# A nanobody against the helical face of UPF0235 protein GX648_06580

The surface this nanobody covers on GX648_06580, a UPF0235 protein from the TACK group, consists of two helical stretches, their adjoining loops and the edge of a strand. It mixes nonpolar side chains with charged ones and exposed backbone.

Target sequence: MKINETKDGTTISIFVKPNSPKFKIEYDHEDIIVHSTEEPVKGKVNKEIIKEVGKLLGSKVEIISGLTSKQKVLLIINADKTDVEHTLKRAV

Starting nanobody: QVQLQESGGGLVQPGGSLRLSCAASGDISSIANMGWYRQSPGKQRELVATILISGKADHVYSVKGRFTISRENAKNAWYLQMNSLKPEDTGVYYCHAITESFTESWGQGTQVTVSS

Modelled complex:
Amino acid sequence: MKINETKDGTTISIFVKPNSPKFKIEYDHEDIIVHSTEEPVKGKVNKEIIKEVGKLLGSKVEIISGLTSKQKVLLIINADKTDVEHTLKRAV
Amino acid sequence: QVQLQESGGGLVQPGGSLRLSCAASGDISSIANMGWYRQSPGKQRELVATILISGKADHVYSVKGRFTISRENAKNAWYLQMNSLKPEDTGVYYCHAITESFTESWGQGTQVTVSS
């Protein structure tokens, strides 16, 4: 499952594509793909993901796995799985 | 495009209340999250509260218990009820929306001044 409920909120498993012309989220055969506009240097991609996903979901976001990897797990702090799924499905 | 218009700002004494309103028009069906930000002179714009299209609201710690964000879907509007106002709440308040495609829209801002 790419979106999972935990005691601290909701986790989202994503694959990151950097250097994109615009920030967006899309699905590719059940995968959640996050396109970042930043270069993959000095944590710029991570900062953009935290900021933009946080704005979209109205919640604090942490990267809990994959800080240096294209495959990442985000924690959406104190967010209900249902709210996250509802918002993300509309974004794609 | 989404267009946003704030109203309800003004001058109020410490401990007083104000209710801010934000009306949305344009391509509003794509809005995913709505909110209020504020900016004090010489500082960066900061988040105050958000409300998801699902109805889930969240408030920053400094205003929790004093401010309440809400929305009225029939009017395409959201509100910020501000109670127990303090001088540090002084600033320009901006309503904000972000769409499913990550496009942000901002209002022009409404001044809130909390002073004796």

Numbering is sequential along each chain, with no antibody scheme applied. All structures and binding outcomes here are computed predictions, and none has been measured. Each variant is built on the running best and compared with it, and replacements are always in the binder.

At the start, the binder's CDR1 hydrogen-bonds to target R90 and the backbone of target K55. CDR2 reaches target L57, G58, D83 and R90. CDR3 lays F102 against target F23, K24, I25, E52 and L56, while its E100 and E104 form salt bridges with target R90 and K55.

## Contacts across the three CDRs

The first variant combines N33H, L52I and S101M, and is predicted to impair binding severely. In the starting design, binder N33 hydrogen-bonds to the backbone of target K55, L52 rests on target L57, and S101 only grazes target F23. The variant cannot be placed reliably, so there are no new contacts to read, though a bulkier histidine may fit poorly so near the target backbone.

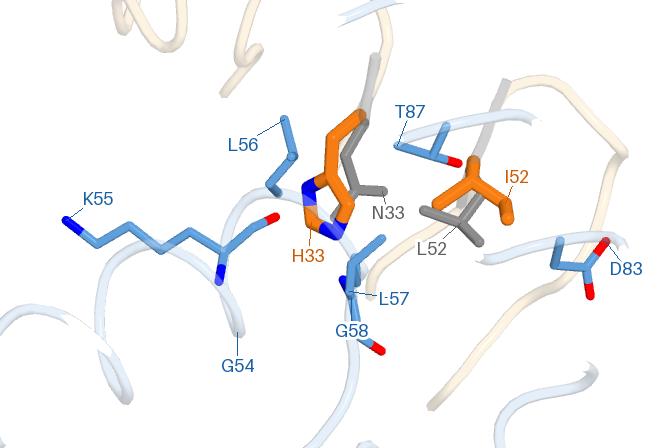
L52I and N33H overlaid on the earlier pose near target K55, L56 and L57, with old side chains gray, new ones orange and target residues blue. These views use one predicted model apiece and draw its polar contacts as dashes; some don't hold up in repeat predictions, and the text doesn't count them.

With A32I, K56R and D58N, the nanobody is much less likely to bind, by the model. Binder A32 and D58 make only glancing contact beforehand, while K56 hydrogen-bonds to the backbone of target N78. No trustworthy arrangement emerges afterward, and the old contacts do not say which replacement is responsible.

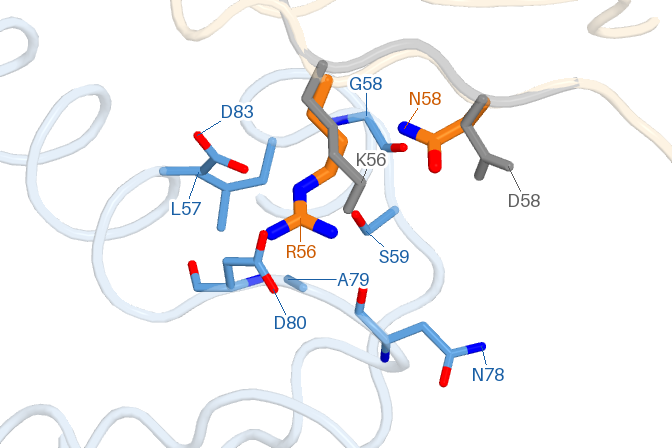
K56R and D58N overlaid on the earlier pose near target G58, N78 and D83.

L52W, I98V and S101R together are predicted to be strongly deleterious. Tryptophan adds considerable bulk where leucine meets target L57, and valine shortens the side chain lying on target K55 and L56. Either could spoil the fit, but the complex is too uncertain to tell.

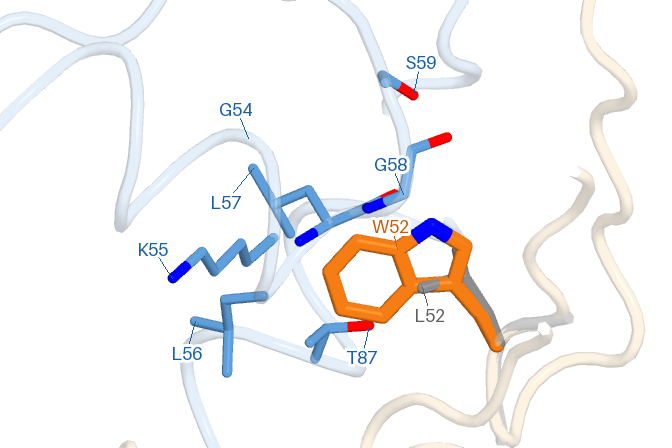
L52W overlaid on the earlier pose beside target L56, L57 and G58.

Next come I31Y, S54H and E104I, also predicted to impair binding greatly. The original residues all make polar contacts: the binder's I31 backbone with target R90, S54 with target D83, and E104 with target K55. Isoleucine cannot keep that last salt bridge, which may outweigh removing a negative charge near target E52. The new pose is unresolved.

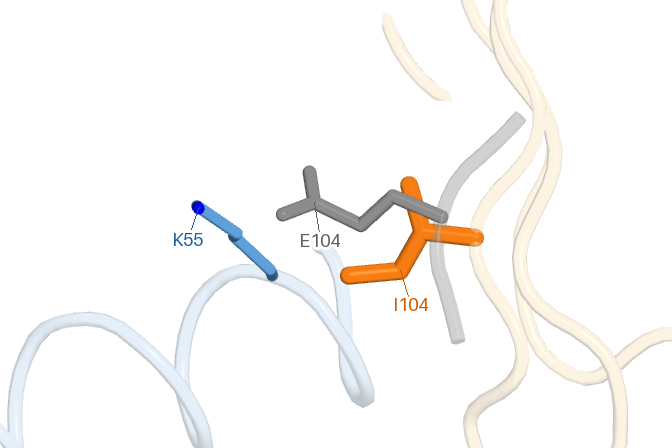
E104I overlaid on the earlier pose next to target K55.

## The R90 helix and the L56 patch

The CDR2 pair I53D and D58N is predicted to improve binding. Binder I53 simply leans on target R90, whereas aspartate keeps that contact and adds a salt bridge. Binder D58 hardly reaches target G58, but N58 hydrogen-bonds to its backbone, plausibly because an amide can donate a hydrogen bond and a carboxylate cannot. Either or both may account for the gain, and both enter the running best.

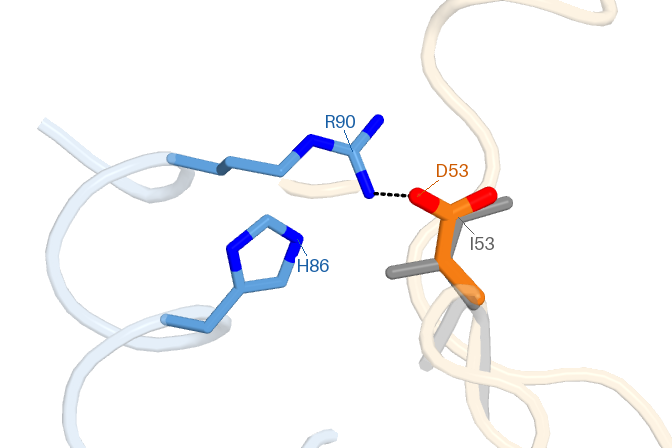
I53D beside target H86 and R90.

Adding A32I, N33T and F102L is predicted to be highly beneficial. Where alanine only brushes the target, binder I32 settles against target L56, R90 and A91, apparently filling a space that suits nonpolar bulk. T33 moves the backbone hydrogen bond from target K55 to L56 and stays in contact with that leucine. L102 keeps target F23, K24, I25 and L56 while leaving E52.

Elsewhere, binder E100 gains a backbone-to-backbone hydrogen bond with target V92. Binder D53 now lies against target H86 instead of R90 but retains its salt bridge, and L52 loses contact with target D83. All three replacements are carried forward and share the credit. A32I also appears in the second variant, so its companions evidently matter.

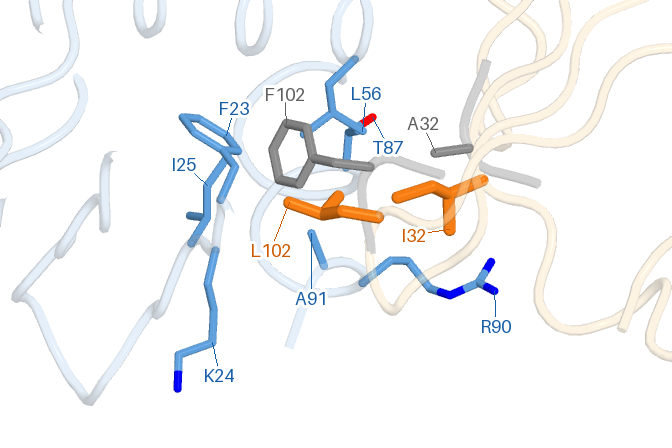
F102L and A32I among target F23, I25, L56, R90 and A91.

S30T with S54P makes binding less likely, by the model. Binder position 30 skims target R90 with either side chain. Proline, however, has no hydroxyl to maintain the hydrogen bond from S54 to target D83, and nearby binder K56 also loses its contact with D83. That loosening is the likelier cause.

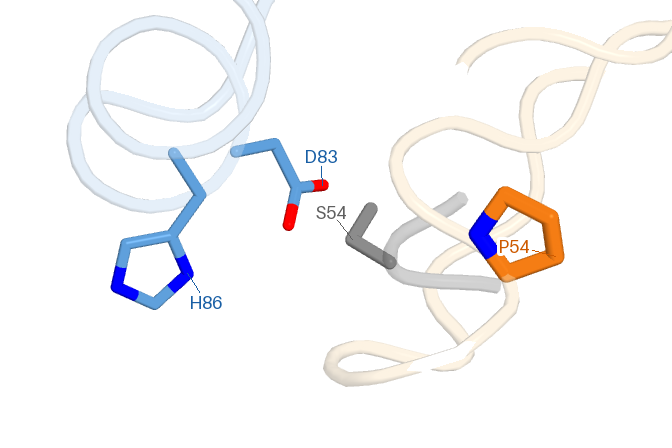
S54P near target D83 and H86.

## CDR3 at the strand edge, and the flanking contacts

The variant carrying D53N and L102D is predicted to be very deleterious. Asparagine removes the charge that pairs with target R90, while aspartate puts a charge where leucine covers target F23, I25 and L56. Both look chemically costly, although the model offers no dependable complex to confirm either.

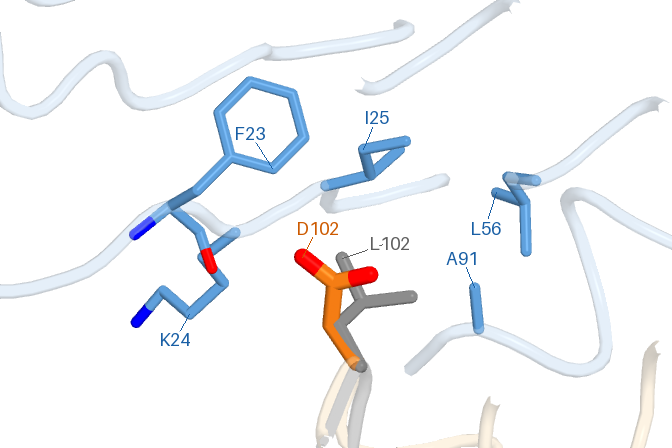
L102D overlaid on the earlier pose near target F23, I25 and L56.

A large drop in predicted binding follows S30D, L52V and L102K. Binder S30 is peripheral, but valine shortens the reach toward target L57, and lysine brings a positive charge to the largely nonpolar patch beside target K24. The pose is again uncertain. Together with the preceding variant, this suggests that position 102 tolerates neither charge.

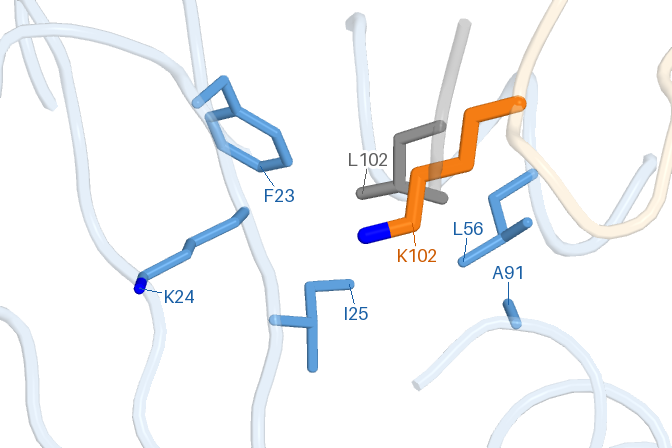
L102K near target F23, K24, I25 and L56.

S29M, N58S and L102F are predicted to impair binding. Binder position 29 still bonds to target R90, as expected for a contact made through the backbone. The shorter S58 loses the hydrogen bond to target G58. F102 adds target A91 to the leucine's contacts and binder S54 gains target H86, but the bond between binder E100 and target V92 disappears. The extra packing seems not to repay the lost hydrogen bonds.

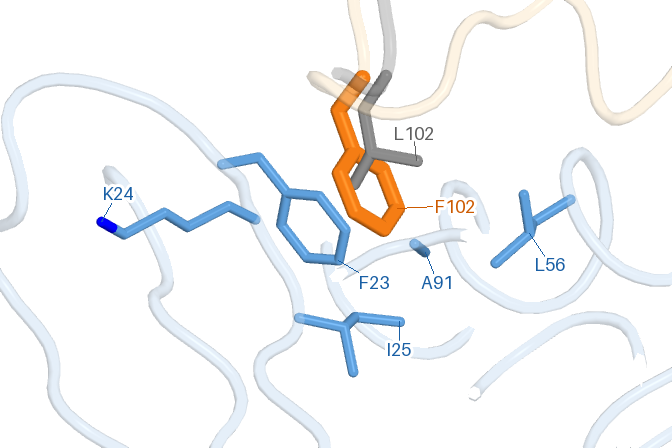
L102F against target F23, I25, L56 and A91.

By the model, I32V, M34L and K56R leave the nanobody less likely to bind. The smaller V32 retains target R90 but no longer reaches L56 or A91, and binder position 34 has no steady contact either way. R56 adds salt bridges to target D80 and D83, while binder D53 slips off target H86. The new ion pairs may not compensate for the thinner packing.

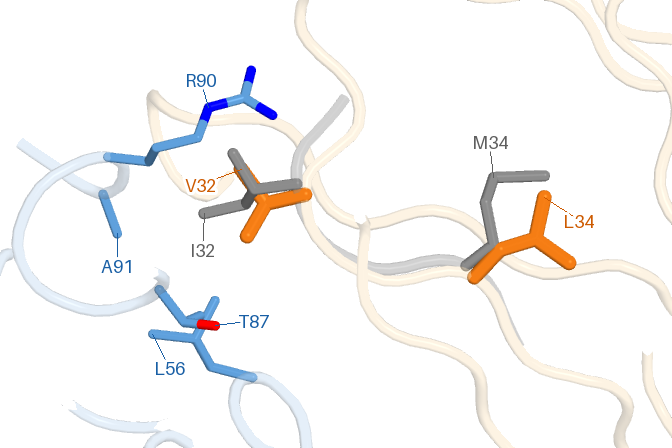
I32V and M34L, with target L56, R90 and A91.

For S29G, L52F and I98A, the prediction is a major impairment of binding. G29 preserves the backbone bond to target R90, but F52 trades target L57 for D83, and A98 keeps target L56 while losing K55. The interface appears to shift: binder L47 meets target G58 and S59, and I32 exchanges target A91 for T87. Binder T33 and K56 also stop packing against target L56 and D83, respectively.

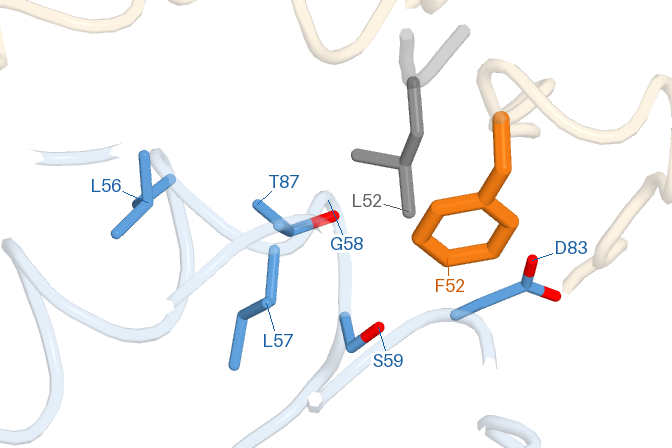
L52F near target L57, G58 and D83.

Pairing D53G with L102F is predicted to be strongly deleterious. Glycine gives up the salt bridge to target R90 along with the hydrogen bond and packing at target H86. F102 again gains target A91 as the bond from binder E100 to target V92 is lost. The earlier L102F variant suffers less, which points to D53 as important, though the accompanying replacements differ.

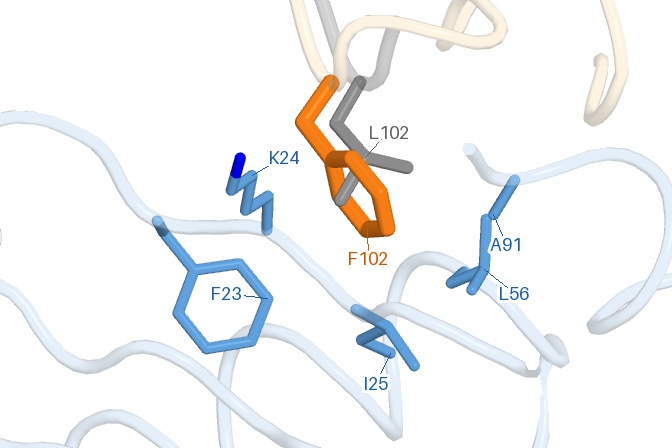
L102F beside target F23, I25, L56 and A91.

Binding is predicted to weaken with K56R, N58D and L102I. Binder R56 bonds to the backbone of target N78 and contacts A79 and D83, while D58 loses the hydrogen bond to target G58. I102 exchanges target L56 for A91, and the CDR3 backbone bond moves from binder E100 and target V92 to binder S101 and target A91. Binder L52 also regains target D83. Isoleucine is as nonpolar as leucine, so shape may matter here too.

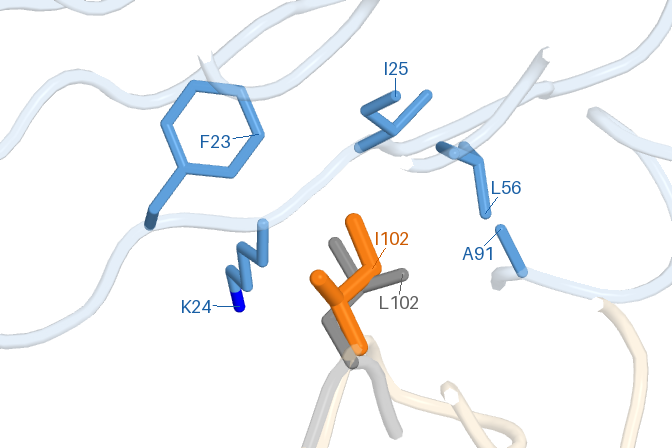
L102I among target F23, I25, L56 and A91.

## CDR1 and CDR2 around target L56 to G58

T33N and N58D, both returns to starting residues, are predicted to impair binding sharply. Binder N33 hydrogen-bonds to the backbones of target K55 and L56 but lacks threonine's packing on L56. D58 again forfeits the bond to target G58, and binder L102 loses target I25. Since the previous N58D variant falls less, threonine's small, branched side chain probably contributes.

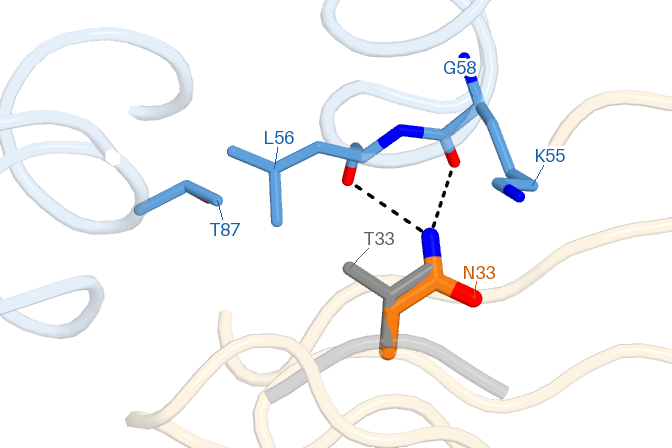
T33N near target K55, L56 and G58.

The combination of I32M, T33E and D53E is far less likely to bind, by the model, and no reliable pose is found. Methionine is longer and more flexible than the isoleucine against target L56 and A91. Glutamate at binder position 33 cannot donate a side-chain hydrogen bond to the target backbone, and at 53 it keeps the charge but changes the reach. Their effects cannot be separated.

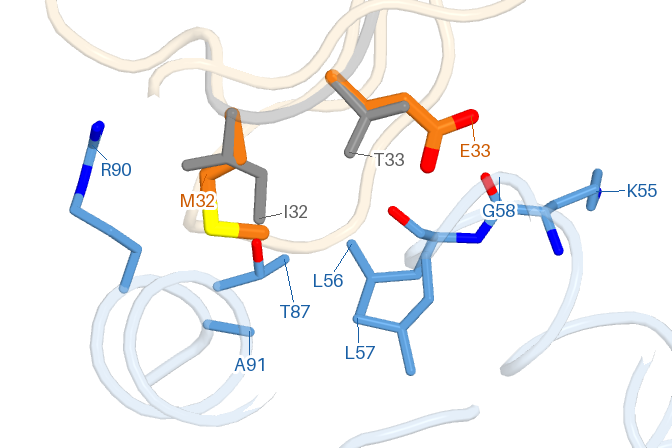
T33E and I32M overlaid on the earlier pose near target L56, R90 and A91.

I32L and L52R are predicted to be heavily deleterious. Binder L32 meets the same target residues as isoleucine. R52 keeps target L57, bonds to its backbone and forms a salt bridge with target D83, while binder N58 gains a bond to target S59. Yet packing is lost between binder T33 and target L56, D53 and target H86, and L102 and target I25. Accommodating the long arginine may disturb all three loops.

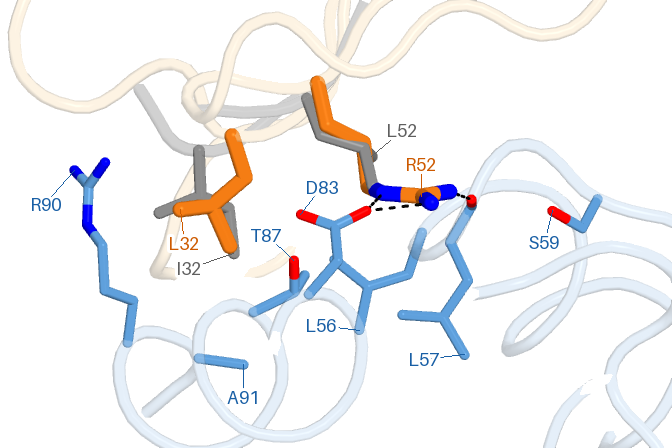
L52R and I32L near target L56, L57, D83 and R90.

Introducing S54D and L102A is predicted to impair binding drastically. Aspartate replaces serine's hydrogen bond with a like charge facing target D83, and alanine is probably too short to cover target F23, I25 and L56. Both explanations are inferences, since the model cannot settle on a complex.

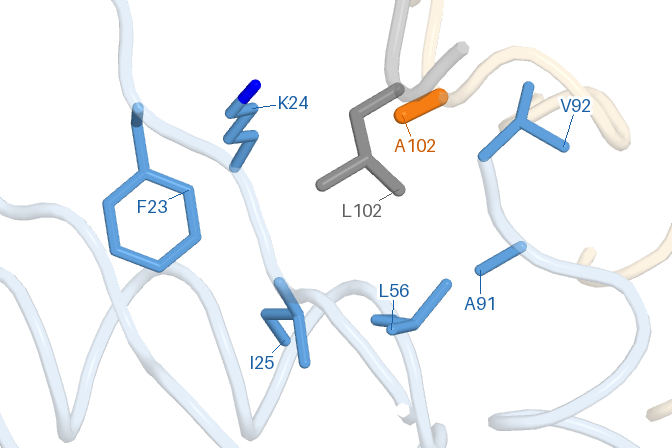
L102A overlaid on the earlier pose near target F23, I25 and L56.

## What the target surface asks of a binder

The overall best design carries A32I, N33T, I53D, D58N and F102L. It is predicted to bind much better than the start, with moderate confidence in its interface.

Final sequence: QVQLQESGGGLVQPGGSLRLSCAASGDISSIITMGWYRQSPGKQRELVATILDSGKANHVYSVKGRFTISRENAKNAWYLQMNSLKPEDTGVYYCHAITESLTESWGQGTQVTVSS

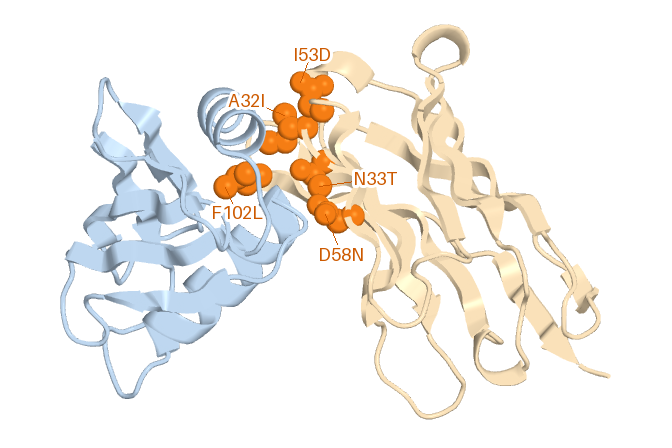
The whole final complex, with the target pale blue, the binder pale orange and the side chains that differ from the start as orange spheres.

The predictions favor closely fitted side chains around target L56: isoleucine at binder position 32, threonine at 33, isoleucine at 98 and leucine at 102, which also covers target F23 and I25. Leucine is favored at binder position 52, against target L57. Because replacements always come in groups, each individual preference is an inference.

Around that core, the model favors aspartate at binder position 53 for target H86 and R90, serine at 54 for target D83, and asparagine at 58 for the backbone of target G58. Binder E100 and E104 keep their salt bridges to target R90 and K55, and E100 also bonds to the backbone of target V92.

The predictions argue against a charged or tiny side chain at binder position 102, extra bulk at 52, an acid facing target D83, and removing the charge at 53. In these variants, new salt bridges do not make up for lost packing around target L56.